Substitutions in a minibinder against a Rhodococcus DUF2188 protein

The target was a DUF2188 domain-containing protein from Rhodococcus.

Target sequence: MAANSAHVVWVSSSSWWKVTLNGIARDHKPVKAEAIASGRRLLKSVGGGELVIHNMDGSIAEKDTIAPGNDPSRIPG

Starting minibinder sequence: MSAAQIEAELNELLIGFRHLQVYANEVFAAYAAGDRSPESDEKVRDIHDQLAYDRSRIAELRRELAEAKAKEAQ

A model of the two together, with the target as the first chain:
Amino acid sequence: MAANSAHVVWVSSSSWWKVTLNGIARDHKPVKAEAIASGRRLLKSVGGGELVIHNMDGSIAEKDTIAPGNDPSRIPG
Amino acid sequence: MSAAQIEAELNELLIGFRHLQVYANEVFAAYAAGDRSPESDEKVRDIHDQLAYDRSRIAELRRELAEAKAKEAQ
């Protein structure tokens, strides 16, 4: 039943943004905008869901609903 | 936190800070050369905020490290 949930979280100890999907780290980006873009692409690839974007202090800044993406060329062989 | 623990945190942060600075220089150069989209504006703003955070946090950790070292030398 669970809809996918991705989070964009600041990692102050390493000076980068972590992108998680359903609680599992999937990406790191140096800049917030890039991490947000990564989270959107990830959610589109898995059928859509909620993207939760955090502030640098850890609080939630924004929640975006991401529609499923069109990924026809990713099916192997 | 011990001085060793603070120093480990500081070293990790310095590595991330240096990587961000290198990345930032490339982004800022492109921006100055006229690569001015809404996406570029947002990225430039993010980088400025993140660098400011890092500089403040580095200064804080250096003060804490000096204090911890002084206490451990007592």
């Amino acid at each position: 039943m669970a809809a996918n949930s991705a989070h964009v979280v600041w990692v102050s100890s390493s000076s980068w943004w972590k992108v998680t999907l359903n609680g599992i780290a999937r990406d790191h980006k140096p800049v917030k905008a890039e991490a947000i873009a990564s989270g959107r692409r990830l959610l589109k690839s898995v059928g859509g869901g909620e993207l939760v974007i955090h502030n640098m202090d850890g609080s939630i800044a924004e929640k975006d609903t991401i529609a499923p993406g069109n990924d026809p060329s990713r099916i192997p062989g | 936190m011990s001085a060793a623990q603070i120093e480990a945190e500081l070293n990790e942060l310095l590595i991330g800070f240096r990587h961000l600075q290198v990345y930032a220089n490339e982004v800022f150069a492109a921006y100055a050369a006229g690569d001015r989209s809404p996406e570029s504006d947002e990225k430039v703003r993010d980088i400025h905020d993140q660098l400011a955070y890092d500089r403040s946090r580095i200064a804080e950790l250096r003060r804490e490290l000096a204090e911890a070292k002084a206490k451990e030398a007592q």

All structures and binding effects described here were predicted by computation, and none was measured.

1. Q50R, in the binder's second helix, was predicted to be strongly deleterious. In the starting design, Gln50 lay against the target's Trp10, Trp17 and Met56 and made hydrogen bonds to Trp17 and the backbone of Pro30 and Lys32. With arginine, the binder could not be placed reliably on the target. A glutamine amide can both donate and accept hydrogen bonds, whereas arginine's longer, charged side chain only donates, so it probably could not satisfy the same partners. The starting sequence remained the working design.

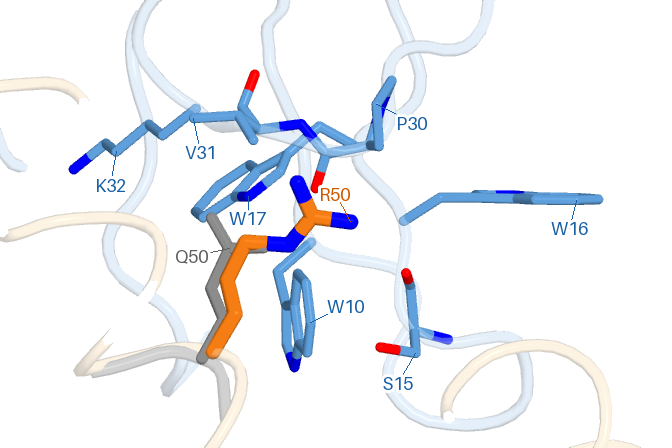
Q50R near target residues including Trp10, Trp17, Pro30 and Lys32, with the old side chain in gray, the new one in orange and the target's residues in blue. Throughout, dashed lines are the polar contacts of just the one model drawn; some don't hold up in repeat predictions, and the text doesn't count them.

2. H19R in the first helix and S56K in the second together gave stronger predicted binding. His19 had made no consistent contact with the target, but Arg19 reached the target's Trp16 and hydrogen-bonded to the backbone of Ser14. Arginine suits such a spot because its flat, charged tip can rest on an aromatic ring while donating to a carbonyl. Binder position 56 had no lasting contact as either serine or lysine. That makes Arg19 the likelier source of the gain, although neither substitution was tried alone. Both entered the working design.

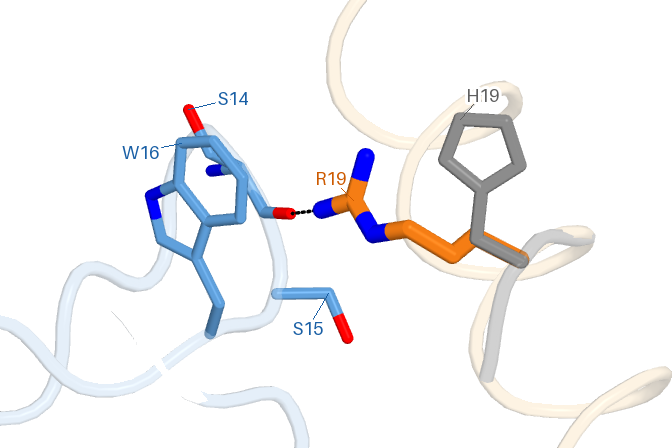
H19R beside the target's Ser14, Ser15 and Trp16.

3. D49V, in the second helix, was predicted to be neutral. Asp49 only grazed the target's Met56, and valine did the same. Elsewhere, binder Leu13 lost its backbone hydrogen bond with target Ser13, and binder Gln50 lost contact with target Met56, at no evident overall cost. The acidic group at this peripheral position seemed dispensable, but valine offered no advantage and was not kept.

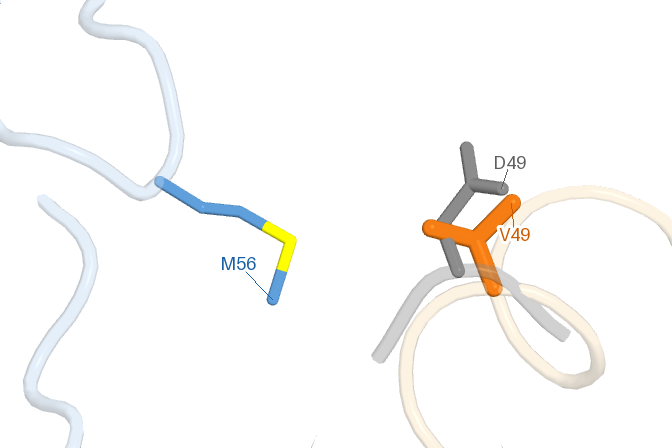
D49V and the target's Met56.

4. With D46E, also in the second helix, predicted binding was much weaker. Asp46 had fitted against the target's Val31 and Lys32 while hydrogen-bonding to the backbone of Ala33, near the start of a target helix. Glutamate kept that bond but gave up the close fit, and binder Gln50 lost its hydrogen bond to the backbone of target Lys32. Since the charge was unchanged, the extra methylene group was the likely problem. The working design retained aspartate.

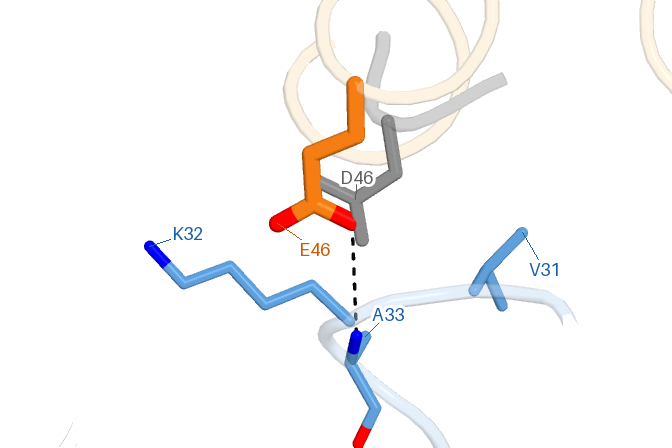
D46E with Val31, Lys32 and Ala33 of the target.

5. The first-helix substitution E12N was predicted to be deleterious. Glu12 had rested against Ser13 and hydrogen-bonded to Ser14, both in a serine-rich loop of the target. Asn12 merely brushed Ser13, and the hydrogen bond was gone. Asparagine is polar too, but it is shorter and uncharged, and it probably lacked the reach to engage this loop. Glu12 stayed.

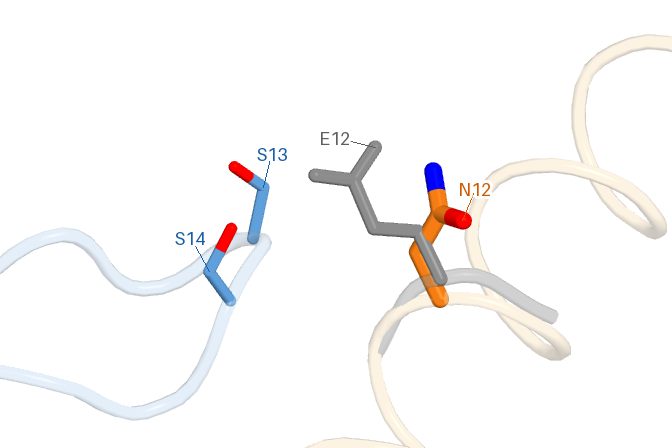
E12N next to the target's Ser13 and Ser14.

6. D49W made predicted binding much weaker. Asp49 had only a glancing contact with the target's Met56, yet the tryptophan variant yielded no dependable model of the complex. Because valine had been tolerated here, loss of the charge was an unlikely explanation. More plausibly, the large indole ring did not fit at the edge of the interface, next to the binder's Gln50. The variant was dropped.

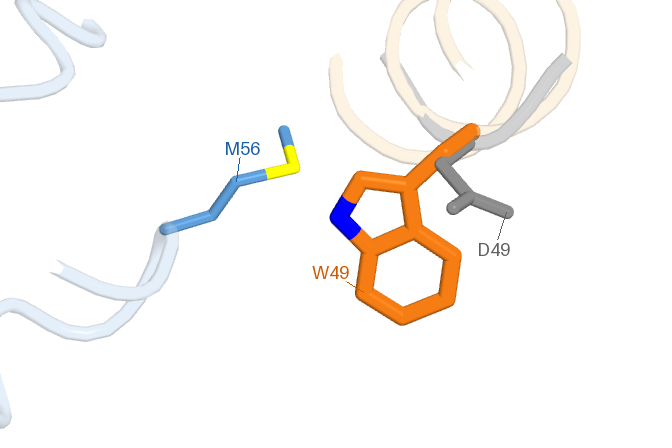
D49W shown with Met56 of the target.

7. D46V was predicted to be highly deleterious. Where aspartate had nestled against the target's Val31 and Lys32 and bonded to the backbone of Ala33, valine left the binding arrangement uncertain. Backbone NH groups at the start of a helix lack their usual partners, and a carboxylate serves them well. Valine's branched hydrocarbon side chain cannot accept a hydrogen bond, which may explain the result. The working design was unchanged.

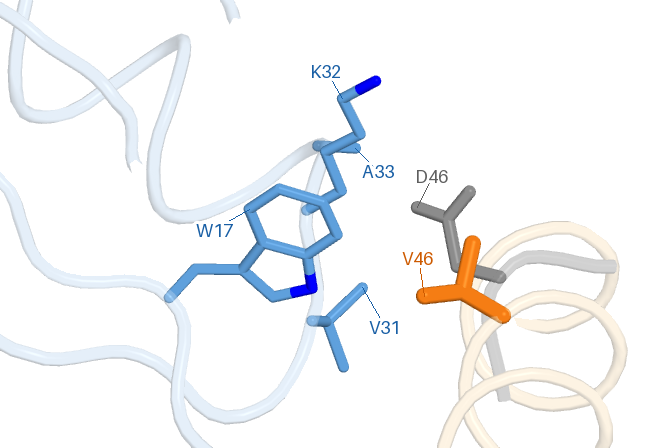
D46V among the target's Trp17, Val31, Lys32 and Ala33.

8. Pairing G16A in the first helix with D46Q in the second led to much weaker predicted binding. Gly16 had sat just within touch of the target's Ser14 and Ser15, and Asp46 had held the target segment from Val31 to Ala33. No reliable complex emerged for the variant. Alanine's methyl group may have crowded the serine loop, while glutamine has the extra length of glutamate and also lacks the charge. The two effects could not be separated, and neither substitution was kept.

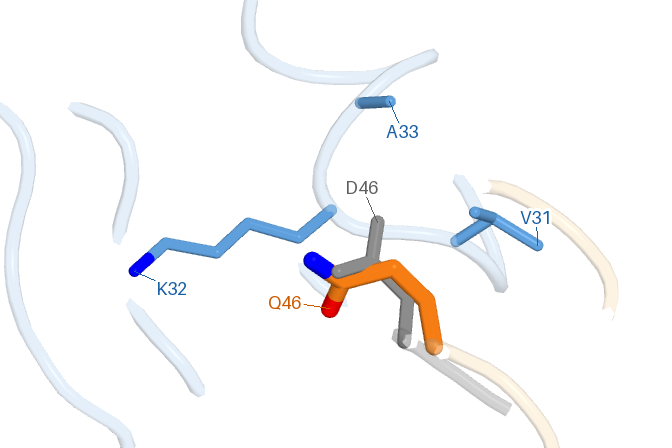
D46Q, one of the two substitutions, by the target's Val31, Lys32 and Ala33.

9. The combination of L13T and K43L was predicted to be strongly deleterious. In the first helix, Leu13 had shared a backbone-to-backbone hydrogen bond with the target's Ser13. In the second, Lys43 had lain along the target's Val31 and Glu34, forming a salt bridge with the latter. The variant had no well-defined position on the target. Leucine cannot replace that charge pairing, and threonine, which favors helices less than leucine does, may have unsettled the backbone at position 13. Either could have been responsible, and both were discarded.

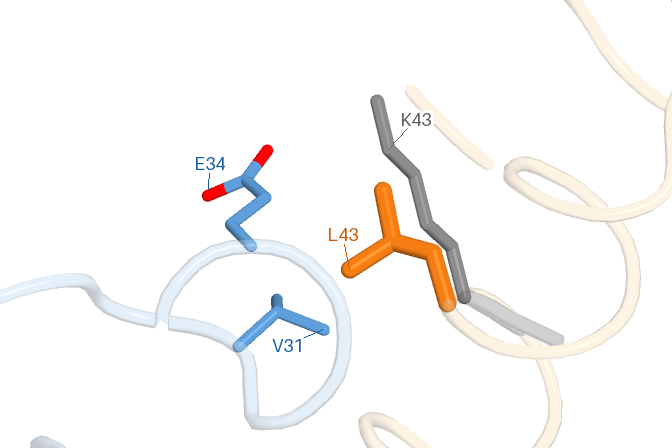
The K43L half of the pair, with the target's Val31 and Glu34.

10. Predicted binding was weaker with R19Y. Arg19 had leaned on the target's Trp16 and donated a hydrogen bond to the backbone of Ser14, whereas tyrosine made no persistent contact at all. Aromatic rings can stack with tryptophan, but neither histidine nor tyrosine engaged it from this position. That suggested the site called for arginine's flexible reach and hydrogen-bonding tip, and the working design kept Arg19.

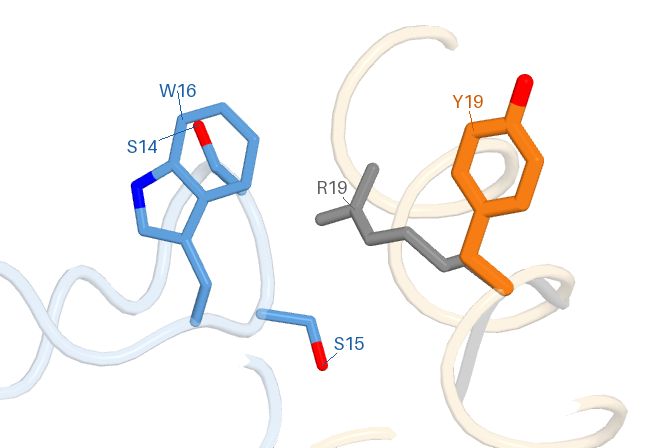
R19Y alongside Ser14, Ser15 and Trp16 of the target.

11. A variant carrying E12L and D49M was predicted to bind much more weakly. Glu12 had contacted the target's Ser13 and bonded to Ser14, while Asp49 had only skimmed target Met56. The new complex was too uncertain for its contacts to be read. Leucine has no polar group to offer the serine loop, so a cost at position 12 would agree with the asparagine result, though methionine's length at position 49 may also have mattered. Neither was carried forward.

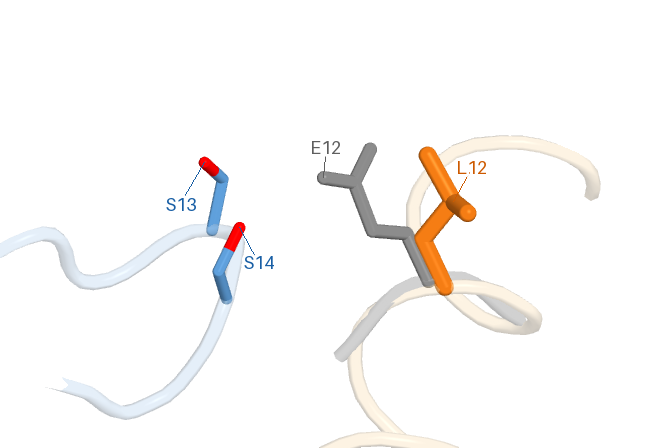
E12L, from this pair, near the target's Ser13 and Ser14.

12. L13V together with Q50E was predicted to be severely deleterious. Leu13 had made its backbone bond with target Ser13, and Gln50 had bonded to the target's Trp17 and the backbone of Pro30 and Lys32, but the variant found no convincing binding mode. Glutamate has nearly the shape of glutamine, yet it cannot normally donate a hydrogen bond and would bring a charge up against two target tryptophans. That is a plausible cause, although valine's lower helix preference could have contributed. The pair was set aside.

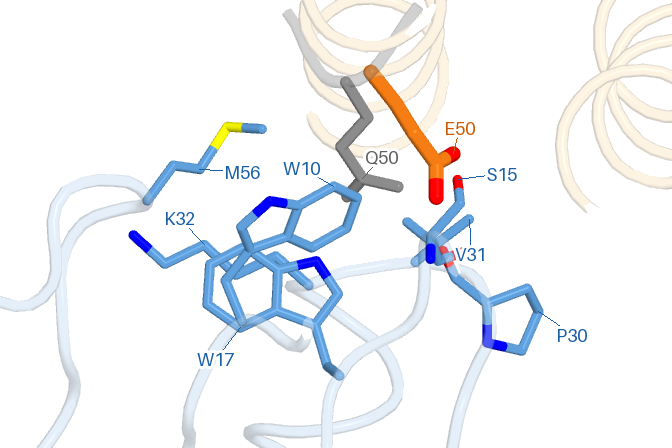
The Q50E substitution amid target residues including Trp10, Trp17, Pro30, Lys32 and Met56.

13. Y53I, in the second helix, left predicted binding much weaker. Tyr53 had covered a patch formed by the target's Trp10, Ser12 and Met56, and with isoleucine no trustworthy placement of the binder was obtained. A broad aromatic ring makes a good partner for tryptophan and methionine. Isoleucine is hydrophobic, but it is shorter and branched, and probably could not span the same surface. Tyr53 was retained.

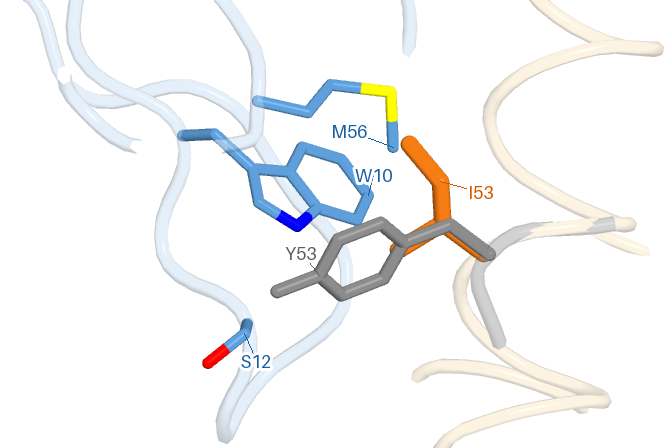
Y53I with the target's Trp10, Ser12 and Met56.

14. L13I and G16N, about a turn apart in the first helix, were jointly predicted to be strongly deleterious. Ile13 met the target's Ser15 but no longer made the backbone bond with Ser13. Asn16 went beyond glycine's light touch on that loop, bonding to the backbone of target Ser14 and contacting Pro30. Meanwhile, binder Arg19 lost its hold on target Ser14 and Trp16, and binder Tyr23 lost its hydrogen bond to target Glu34. The new contacts apparently displaced more valuable ones, perhaps with Asn16 competing against Arg19 for the same stretch of backbone. Neither substitution was adopted.

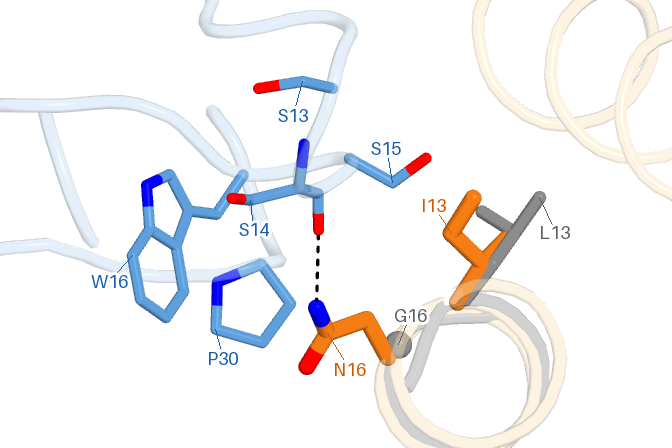
G16N and L13I beside the target's Ser13, Ser14, Ser15, Trp16 and Pro30.

15. S40L, in the second helix, was predicted to be beneficial. Neither serine nor leucine made a sustained contact with the target, so direct interactions did not explain the gain. Farther along the helix, binder Asp46 added a hydrogen bond to the backbone of target Lys32, and binder Gln50 picked up a contact with target Val31 as binder Ile47 lost one. Leucine favors helices more than serine does, and it may have steadied or subtly repositioned this one. Leu40 joined Arg19 and Lys56 in the working design.

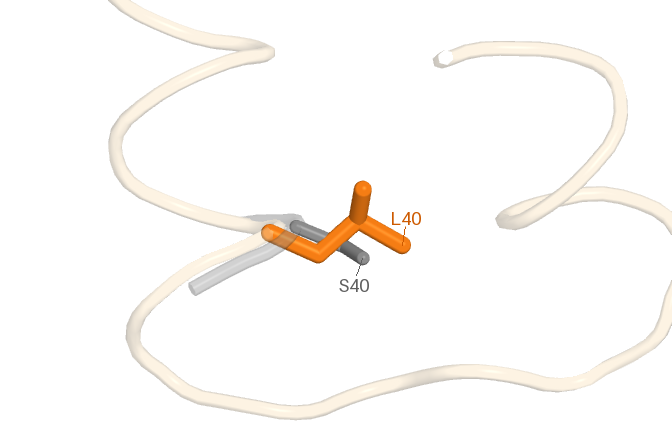
S40L on the binder, with no target residue near enough to be drawn.

16. Predicted binding became much weaker when E12L was combined with G16L. Glu12 had engaged the target's Ser13 and Ser14, and Gly16 had lightly touched Ser14 and Ser15. The variant could not be positioned with any certainty. It presented two hydrophobic side chains to a polar loop, removing a hydrogen-bonding group and adding bulk where there was probably little room. The share of each was unclear, and the working design took neither.

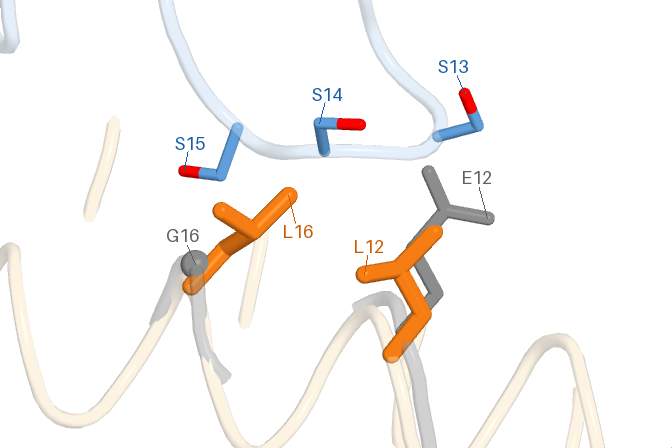
G16L and E12L with Ser13, Ser14 and Ser15 of the target.

17. G16Q alone was predicted to be highly deleterious. Glycine's faint contact with the target's Ser14 and Ser15 gave way to a complex with no settled arrangement. Unlike the earlier variants at position 16, this one isolated the site, and its outcome matched those of the pairs containing alanine, asparagine or leucine. Glycine was probably useful because its lack of a side chain let the target loop approach the first helix. It stayed in place.

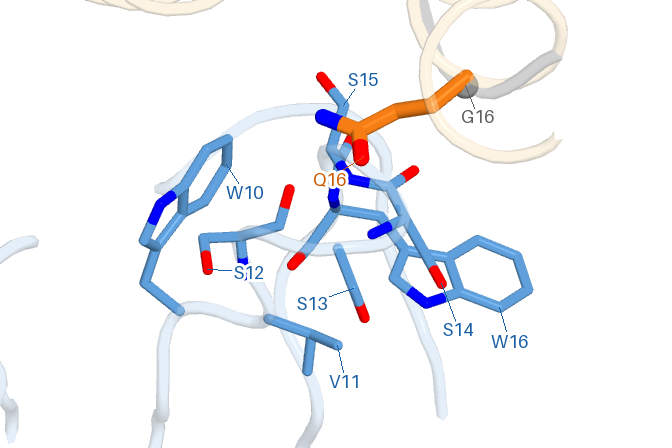
G16Q next to the target stretch from Trp10 to Trp16.

18. D46E, now in the design containing Leu40, was predicted to bind much more weakly. Asp46 had contacted the target's Val31 and Lys32 and bonded to the backbone of both Lys32 and Ala33. Glu46 shifted its contacts to Lys32 and Ala33 and kept only the Ala33 bond, while binder Gln50 lost touch with target Val31. In both backgrounds, the longer acid appeared to disturb its own fit and that of Gln50 one turn away. It was not kept.

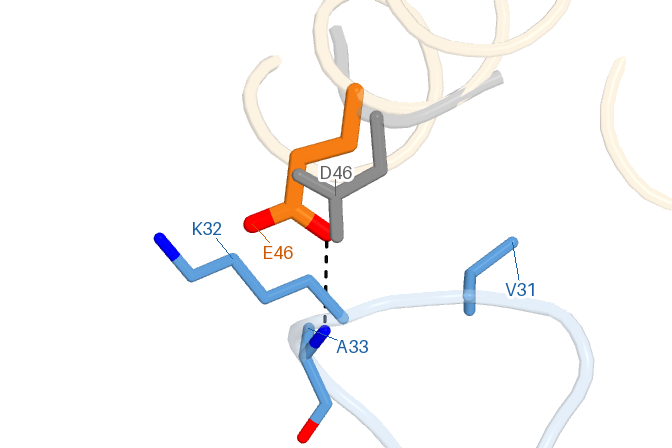
D46E in the Leu40 background, with the target's Val31, Lys32 and Ala33.

The best design overall was variant 15, which carried H19R, S40L and S56K. Its interface was modelled with confidence, and its predicted binding was much stronger than that of the starting design.

Final sequence: MSAAQIEAELNELLIGFRRLQVYANEVFAAYAAGDRSPELDEKVRDIHDQLAYDRKRIAELRRELAEAKAKEAQ

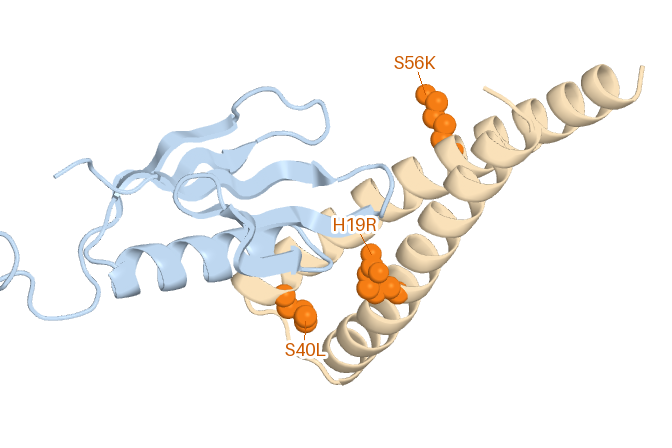
The whole final complex, with the target in pale blue, the binder in pale orange and the side chains that differ from the start as orange spheres.

The predictions favored a binder whose second helix matched the target closely in both shape and hydrogen bonding. That meant a short acid, Asp46, for the backbone of target Lys32 and Ala33; a neutral amide, Gln50, for target Trp17 and the backbone of Pro30 and Lys32; and an aromatic ring, Tyr53, over target Trp10 and Met56. On the first helix, they favored Glu12 reaching the target's serine loop, Gly16 leaving room for it, and Arg19 spanning target Ser14 and Trp16. Binder Tyr23 and Lys43 also engaged target Glu34, and binder Asp54 bonded to target Ser15, though none of these three was varied alone. Away from the interface, leucine was preferred to serine at binder position 40.

The predictions disfavored a longer or nonpolar side chain at binder position 46, arginine in place of Gln50, isoleucine in place of Tyr53, and added bulk at position 16. Position 49 accepted valine but not tryptophan, so even a position with little contact was not free to take any residue. The predicted gains came from preserving the main polar contacts and changing positions that had not yet engaged the target.